Researcher: The target is an Lsr2 family DNA-binding protein from Streptomyces, and the binder is a nanobody.

Target: MTALPGLAALTSLCPPPPVAPPAPDWPLAEGALGMSLPRDYKELVAAYGPGEFCDFLTLYRPGALSEWVDLTGPMPARLRAQLDAVRSAGTGRSAGARSPGEPRCATEDLLVVGVTGNGHYLFWDTRPRNAPDRWTVAVTERLGAPWFTYSGSVTAFLVDVLGGTLHVPLFPRDLLDDGPSFTPSRLRGRVPVTAPSTWSQVSTSTIRTWARANGHDVPDRGRVPVAILEAWEAATHSDRPRGTDLR

Starting nanobody: QVQLQESGGGLVQAGGSLRLSCAASGRSFSRYAMGWFRQAPGKEREFVAAISGDGDTTYDADSVKGRFAISRDNAKNTVYLQMNSLKPEDTAVYYCAASSGFFDGYSWEPYAYWGQGTQVTVSS

A model of the two together, with the target as the first chain:
């Protein structure tokens, strides 16, 4: 019998944010998935909220702002289909040769729970379906080979990885160089950089002529200052809805 | 967490080449997938290329395949976009972006960290 580390061990290694968003509606999420989820995972998600461990590993959660890590979104089915295609092309589905470490379960028994910056996916092996607290995890590179299996829960996996007692061969050797960390997710789709939405379509001489007529000090040559470009855009587009740009 | 700054944009004649650089500040650069995106005036932001954190896997948009190449130097915390055989339709602001997940999609949505952009203008 293996003693699995609890949330307390994880939070000691890697403190959660002081304020986490509300936990998912677990009955709603489990209804949508057609299965119950492990208790340790639910506690983990509630304590940490959306974010990334070591700037590398992001856990899926129900209703994530990004569909790419939404446990109840399209990615679980998409990844199963991709894995099915890989398994069919290379080996028989149930009895053929498998990559070393590849889970012996059917692809419908694999449920994605994480993704890394290198395109590794972390899966639950959801057997048995009626005892989610017994589920184990596996990691694979881009839905193929190699595989790494772990005979414990997601929380235990994180404790062992972040505690340095487990090295996943697929993971970077320098994963813990700055210590274990958790970075909460930023809001989806925010672009921190302002780019002019329309002024690259207009000659700079047109903008300079306007600027001088309107009392702005603008160089005769070279780049038109961003403040002047923004003033021109505001003055010439006051009747239009503001465009959604990369600001 | 990472902050990104693009450089290397400019004006170039059609058929010419440019190399964009994106310098990352902060730790853990090698853990982030990196991407290049572009936005021309009046158009939606368009995927250009992406590279895994370790640099082993890349994706290119069909519109730039064979002409652009993404690469990274994790020792220098820098990602590059080599742009060859440039066309006037490549004119855009080019953005560097980072994500903690590497996906085989063309969407900007997974990318949480963005640079300020650098203008590339290709004259005919």
């Amino acid at each position: 019998m293996t003693a699995l580390p609890g949330l307390a061990a994880l939070t000691s290694l890697c403190p959660p944010p002081p304020v986490a968003p509300p936990a998912p509606d677990w009955p709603l999420a489990e209804g949508a998935l057609g299965m119950s989820l492990p208790r340790d995972y639910k506690e983990l998600v509630a304590a940490y909220g959306p974010g990334e461990f070591c700037d590398f590993l992001t856990l899926y959660r129900p209703g994530a702002l990004s569909e790419w890590v939404d446990l109840t979104g399209p990615m679980p089915a998409r990844l199963r289909a991709q894995l099915d295609a890989v398994r069919s092309a290379g080996t028989g589905r149930s009895a053929g040769a498998r990559s070393p470490g590849e889970p012996r379960c059917a692809t419908e028994d694999l449920l994605v729970v994480g993704v890394t910056g290198n395109g590794h996916y972390l899966f639950w092996d959801t057997r048995p379906r009626n005892a989610p607290d017994r589920w184990t995890v596996a990691v694979t590179e881009r839905l193929g080979a190699p595989w790494f299996t772990y005979s414990g829960s997601v929380t235990a996996f994180l404790v062992d990885v972040l505690g340095g007692t487990l090295h996943v061969p697929l993971f970077p050797r320098d994963l813990l160089d700055d210590g274990p960390s958790f970075t909460p997710s930023r809001l989806r789709g925010r672009v921190p950089v302002t780019a002019p939405s329309t002024w690259s379509q207009v000659s700079t001489s047109t903008i300079r002529t306007w600027a001088r007529a309107n009392g702005h000090d603008v160089p005769d040559r070279g780049r038109v200052p961003v403040a002047i470009l923004e003033a021109w855009e505001a003055a010439t587009h006051s009747d239009r809805p503001r465009g959604t740009d990369l600001r | 967490q990472v902050q990104l700054q693009e450089s290397g944009g400019g004006l170039v004649q059609a058929g010419g080449s440019l190399r964009l650089s994106c310098a990352a500040s902060g730790r853990s650069f090698s853990r982030y997938a990196m991407g290049w995106f572009r936005q021309a005036p009046g158009k939606e932001r368009e995927f250009v290329a992406a590279i895994s954190g370790d640099g082993d896997t890349t994706y290119d948009a069909d519109s730039v395949k064979g002409r652009f190449a993404i690469s990274r130097d994790n020792a220098k915390n820098t990602v590059y976009l080599q742009m060859n055989s440039l066309k006037p339709e490549d004119t855009a602001v080019y953005y560097c972006a980072a994500s903690s997940g590497f996906f085989d999609g063309y969407s900007w949505e997974p990318y949480a960290y963005w640079g300020q952009g650098t203008q590339v203008t290709v004259s005919s």

How does it sit?

Modeller: All structures and binding effects here are computed predictions, not measurements. Numbering is sequential along each chain. CDR1 lies against the target's Asp55, Phe56 and Leu175, and CDR2 meets its Asn118 and Arg142. CDR3 forms backbone hydrogen bonds with target Thr116 and Gly117 and covers Trp68.

Researcher: In CDR2, Thr57 only grazes target Arg142. What does T57L do?

Modeller: It gives a predicted loss. Leucine reaches target Ser203, but the pose shifts, separating binder Ser28 from target Asp55 and bringing binder Asp56 near the like-charged target Glu141. Those changes probably outweigh the new contact.

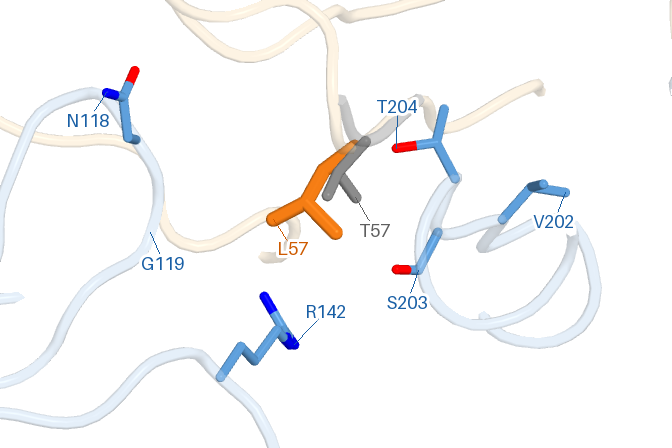
T57L near target Arg142 and Ser203, with the old side chain gray, the new one orange and target residues blue. The close-ups each come from a single predicted structure, whose polar contacts are dashed; a bond that most other predictions lack is treated as absent in the text.

Researcher: Gly101 in CDR3 brushes target Val115, Thr116 and Gly117. What about G101I?

Modeller: A predicted gain, so it becomes the running best. Isoleucine nestles against target Thr58, Val69 and Val115, probably filling a largely nonpolar space that glycine leaves empty.

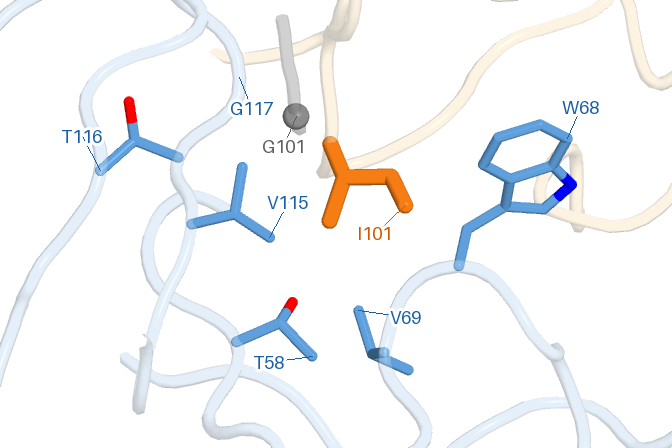
G101I with target Thr58, Val69 and Val115.

Researcher: Its neighbour Phe102 bonds to the backbone of target Thr116 and lies along Gly117, Asn118 and Gly119. And F102R?

Modeller: The predicted loss is large, and no reliable complex emerges. With no new contacts to read, I can only infer that a flexible, charged chain replaces the flat ring poorly.

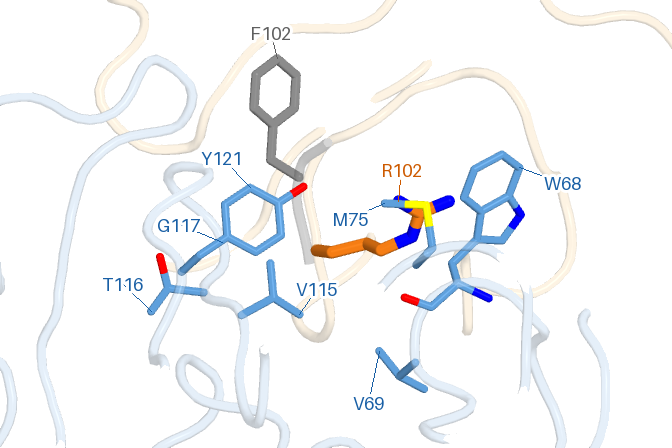
F102R laid onto the earlier pose, near target Thr116, Gly117 and Tyr121.

Researcher: Ser107 in CDR3 touches and hydrogen-bonds to target Trp68. How does S107D fare?

Modeller: It joins the running best with a predicted gain. Aspartate keeps both interactions, despite sitting near the negative target Glu67. The benefit may come from the shifted pose, where binder Arg31 forms a salt bridge with target Asp178 and binder Tyr59 bonds to target Arg142.

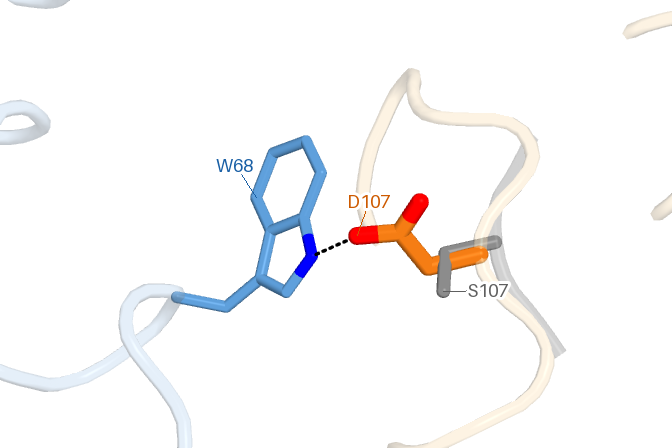
S107D beside target Trp68.

Researcher: One variant combines S100D, D104W and P110R in CDR3. Ser100 meets target Glu52 and Gly117, Asp104 bonds to target Arg78 and Gln82, and Pro110 rests on target Trp68.

Modeller: Together they bring a large predicted loss, with no trustworthy pose. An aspartate beside target Glu52 could be repelled, but no single mutation can be blamed.

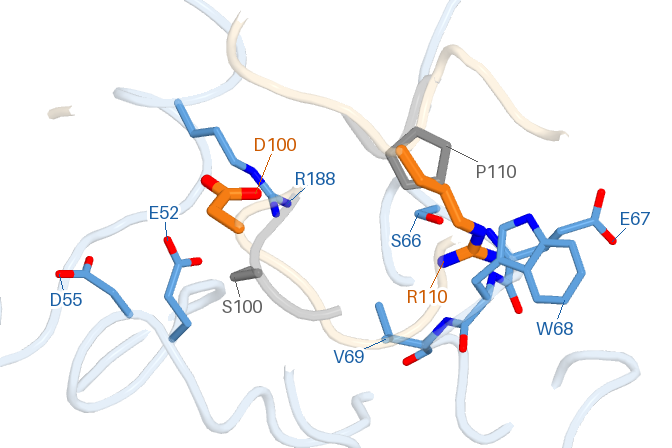
S100D and P110R laid onto the earlier pose, near target Glu52 and Trp68.

Researcher: Ser28 in CDR1 touches and hydrogen-bonds to target Asp55. What happens with S28V?

Modeller: That is a predicted loss. Valine merely skims target Asp178 and has no hydroxyl for Asp55, the likely cost. Binder Ser30 and Arg31 also lose their bonds to target Asp174 and Asp178, respectively.

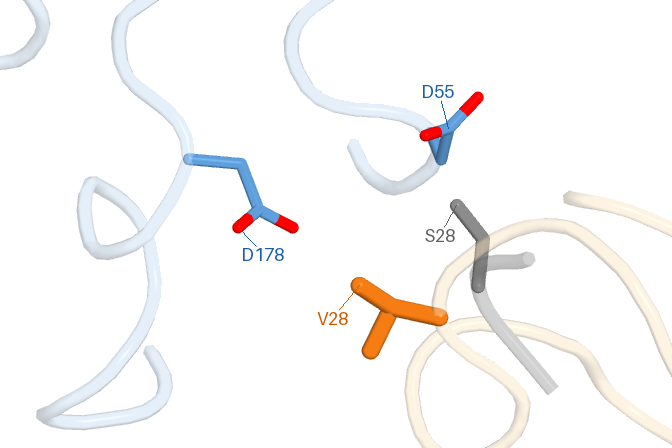
S28V with target Asp55 and Asp178.

Researcher: Arg31 in CDR1 lies against target Phe56 and Leu175, bonds to the latter's backbone and pairs with Asp178. What about R31V?

Modeller: The prediction is essentially unchanged, and Arg31 stays. Valine contacts target Asp55 and Phe56, while binder Arg27 gains a salt bridge to Asp55 and a bond to the target's Cys54 backbone, which may compensate.

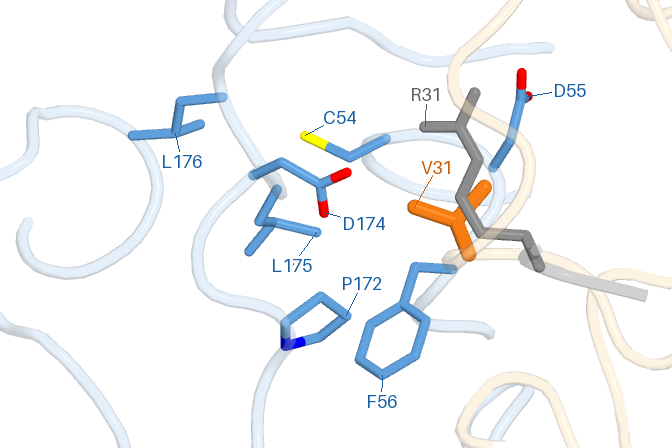
R31V with target Asp55, Phe56 and Leu175.

Researcher: And S28L, Y59K and E109Q together? Ser28 bonds to target Asp55, Tyr59 in CDR2 to target Arg142, and Glu109 in CDR3 to target Ser66.

Modeller: The variant shows a large predicted loss. Leu28 still touches Asp55, Lys59 finds no stable partner, and Gln109 hardly reaches target Arg188. Each position gives up hydrogen bonding, so the cost may be shared.

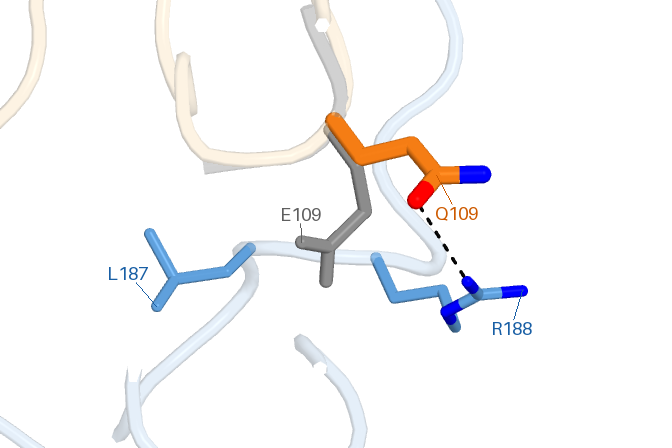
E109Q near target Leu187 and Arg188.

Researcher: What of R31L, D104N and E109I? Arg31 spans target Phe56, Leu175 and Asp178, Asp104 holds target Arg78 and Gln82, and Glu109 meets target Ser66.

Modeller: A large loss is predicted. Leu31 lies against target Phe56, Pro172 and Leu175, Asn104 moves to target Tyr121 and Arg142, and Ile109 has no lasting contact. Losing the salt bridges may matter, though the mutations' effects cannot be separated.

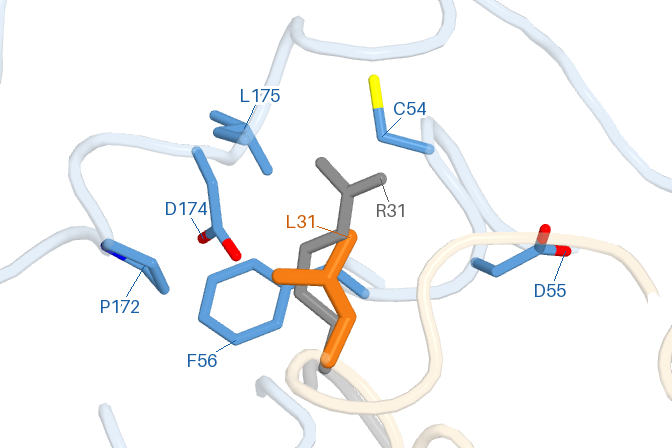
R31L with target Phe56, Pro172 and Leu175.

Researcher: Suppose D104Y alone replaces the aspartate that bonds to target Arg78 and Gln82.

Modeller: The result is a predicted loss. Tyrosine settles against target Arg142, which binder Tyr59 no longer contacts. The ring seems a poor exchange for a charge pair with Arg78.

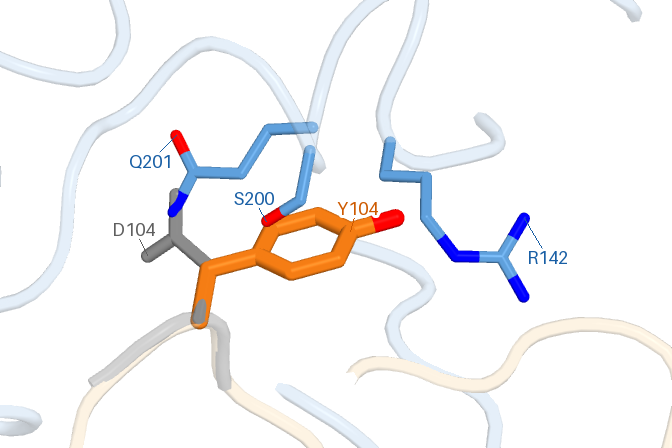
D104Y near target Arg142.

Researcher: Consider R31W, G53L and I101K. Arg31 covers target Phe56 and Leu175, Gly53 in CDR2 bonds through its backbone to target Gly117 and Asn118, and Ile101 sits against target Thr58, Val69 and Val115.

Modeller: They produce a large predicted loss and no dependable pose. Crowding at position 53 or a buried charge at 101 is plausible, but neither is isolated.

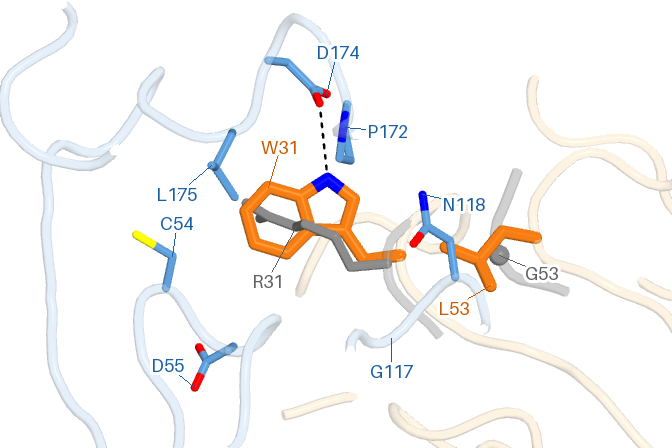
R31W and G53L with target Asp55, Gly117, Asn118 and Leu175.

Researcher: Ser100 touches target Glu52 and bonds to the Gly117 backbone. How does S100T compare?

Modeller: It comes out as a predicted loss. Threonine keeps those contacts and adds target Asp55 and Thr58, but binder Ser30 and Arg31 lose their bonds to target Asp174 and Asp178. The extra methyl may nudge CDR1 out of place.

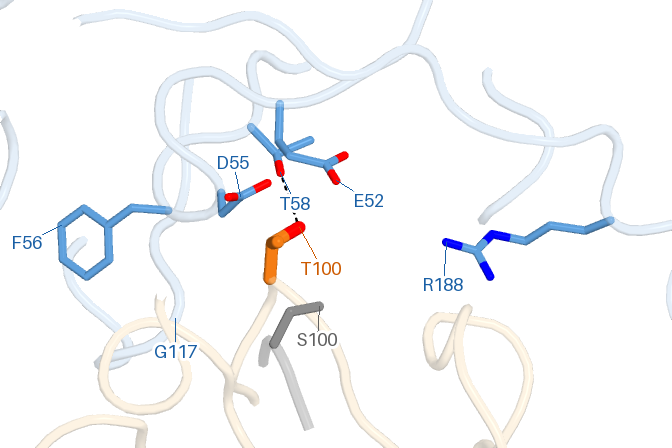
S100T with target Glu52, Asp55, Thr58 and Gly117.

Researcher: In CDR2, what about G53S, D54S and T57Y? Gly53 bonds to target Gly117 and Asn118, Asp54 also meets Asn118, and Thr57 now lacks a regular partner.

Modeller: This is a predicted gain, and all three enter the running best. Both serines add side-chain hydrogen bonds to Asn118 while keeping the backbone bonds. Tyr57 bonds to target Glu141 and leans on target Arg142, which binder Tyr59 releases. The richer polar network probably helps, but the credit belongs to the set.

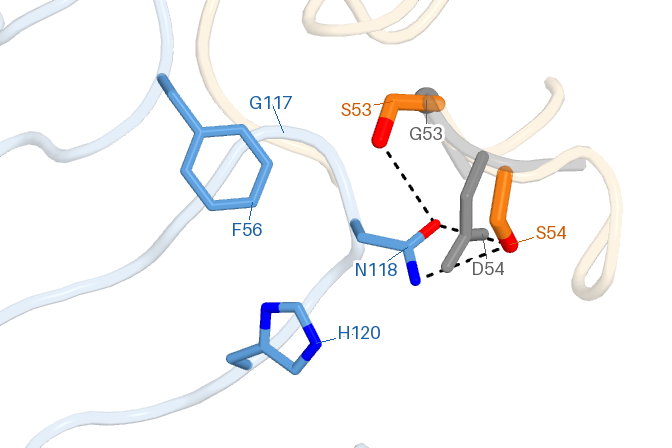
G53S and D54S with target Gly117 and Asn118.

Researcher: And S30D, Y32L and S52R? In CDR1, Ser30 bonds to target Asp174 and Tyr32 to target Asp55, while CDR2's Ser52 bonds to target Asn118.

Modeller: Here the predicted loss is large. Asp30 faces the like-charged Asp174, and Leu32 touches Asp55 without bonding. Arg52 pairs with target Glu141 but approaches the positive target Arg142, and binder Tyr57 loses Glu141. Any of these could contribute.

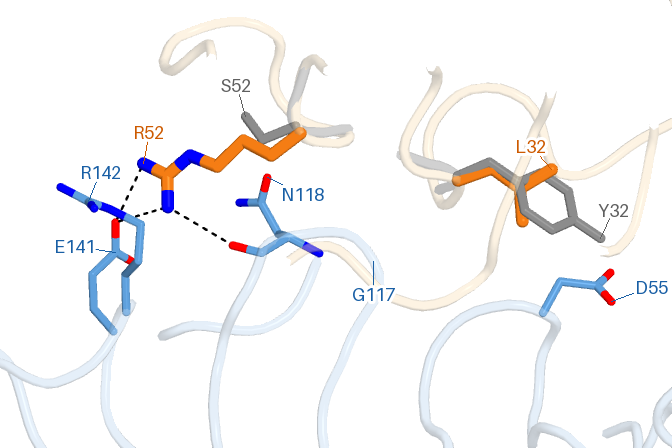
S52R and Y32L with target Asp55, Asn118, Glu141 and Arg142.

Researcher: Phe103 in CDR3 rests against target Trp68. What does F103L do?

Modeller: It leads to a predicted loss. Leucine still touches Trp68, but binder Ile101 slips off target Val69. An aromatic ring probably fits the tryptophan better and steadies the loop.

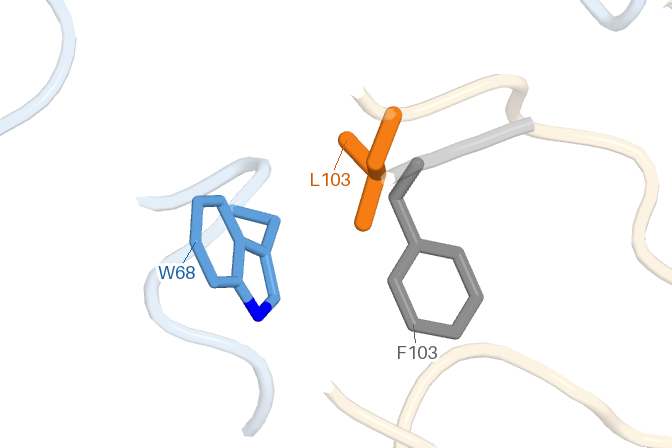
F103L beside target Trp68.

Researcher: Ser53 bonds to target Gly117 and Asn118. What about S53T?

Modeller: The predicted loss is large, although threonine keeps those bonds, so the local contacts do not explain it. The shifted pose may: binder Ser30 loses its bond to target Asp174, and binder Arg31 its bonds to target Cys54 and Asp178.

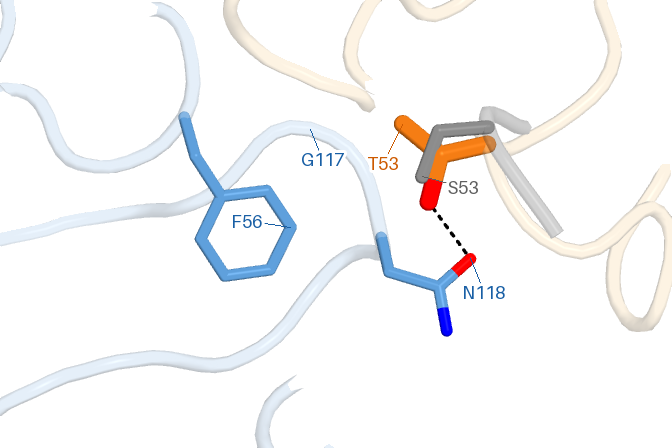
S53T with target Phe56, Gly117 and Asn118.

Researcher: Which design is best overall?

Modeller: The one carrying G53S, D54S, T57Y, G101I and S107D, a large predicted gain over the start with a confidently modelled interface.

Final nanobody: QVQLQESGGGLVQAGGSLRLSCAASGRSFSRYAMGWFRQAPGKEREFVAAISSSGDYTYDADSVKGRFAISRDNAKNTVYLQMNSLKPEDTAVYYCAASSIFFDGYDWEPYAYWGQGTQVTVSS

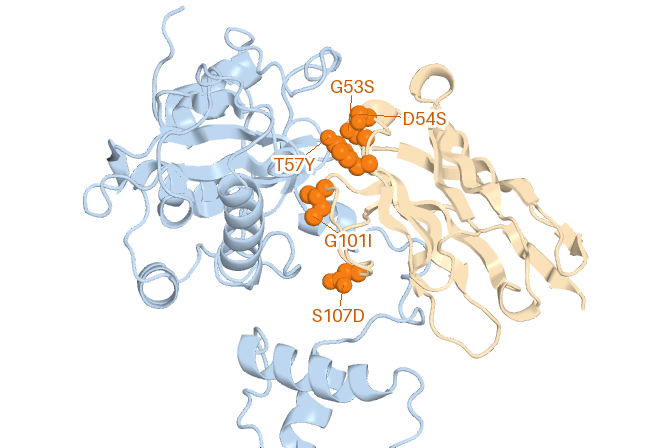
The final complex, with the target pale blue, the binder pale orange and the changed side chains as orange spheres.

Researcher: What does this target want from a binder?

Modeller: In CDR3, the predictions favor hydrophobic Ile101 against target Thr58, Val69 and Val115, aromatic Phe102 along target Thr116 to Gly119, and Phe103 and Asp107 at target Trp68. Small Ser100 and acidic Asp104 are worth keeping. In CDR2, they favor serines at 52 to 54 around target Asn118, together with Tyr57 at target Glu141 and Arg142. In CDR1, hydroxyls at 28, 30 and 32 suit target Asp55 and Asp174, and Arg31 complements that acidic patch, though valine does about as well.

They disfavor arginine at 102, leucine at 57 or 103, and trading away the polar partners of target Asp55 or Arg78. Even threonine for serine at 53 or 100 is predicted to cost binding, apparently by loosening contacts in another loop.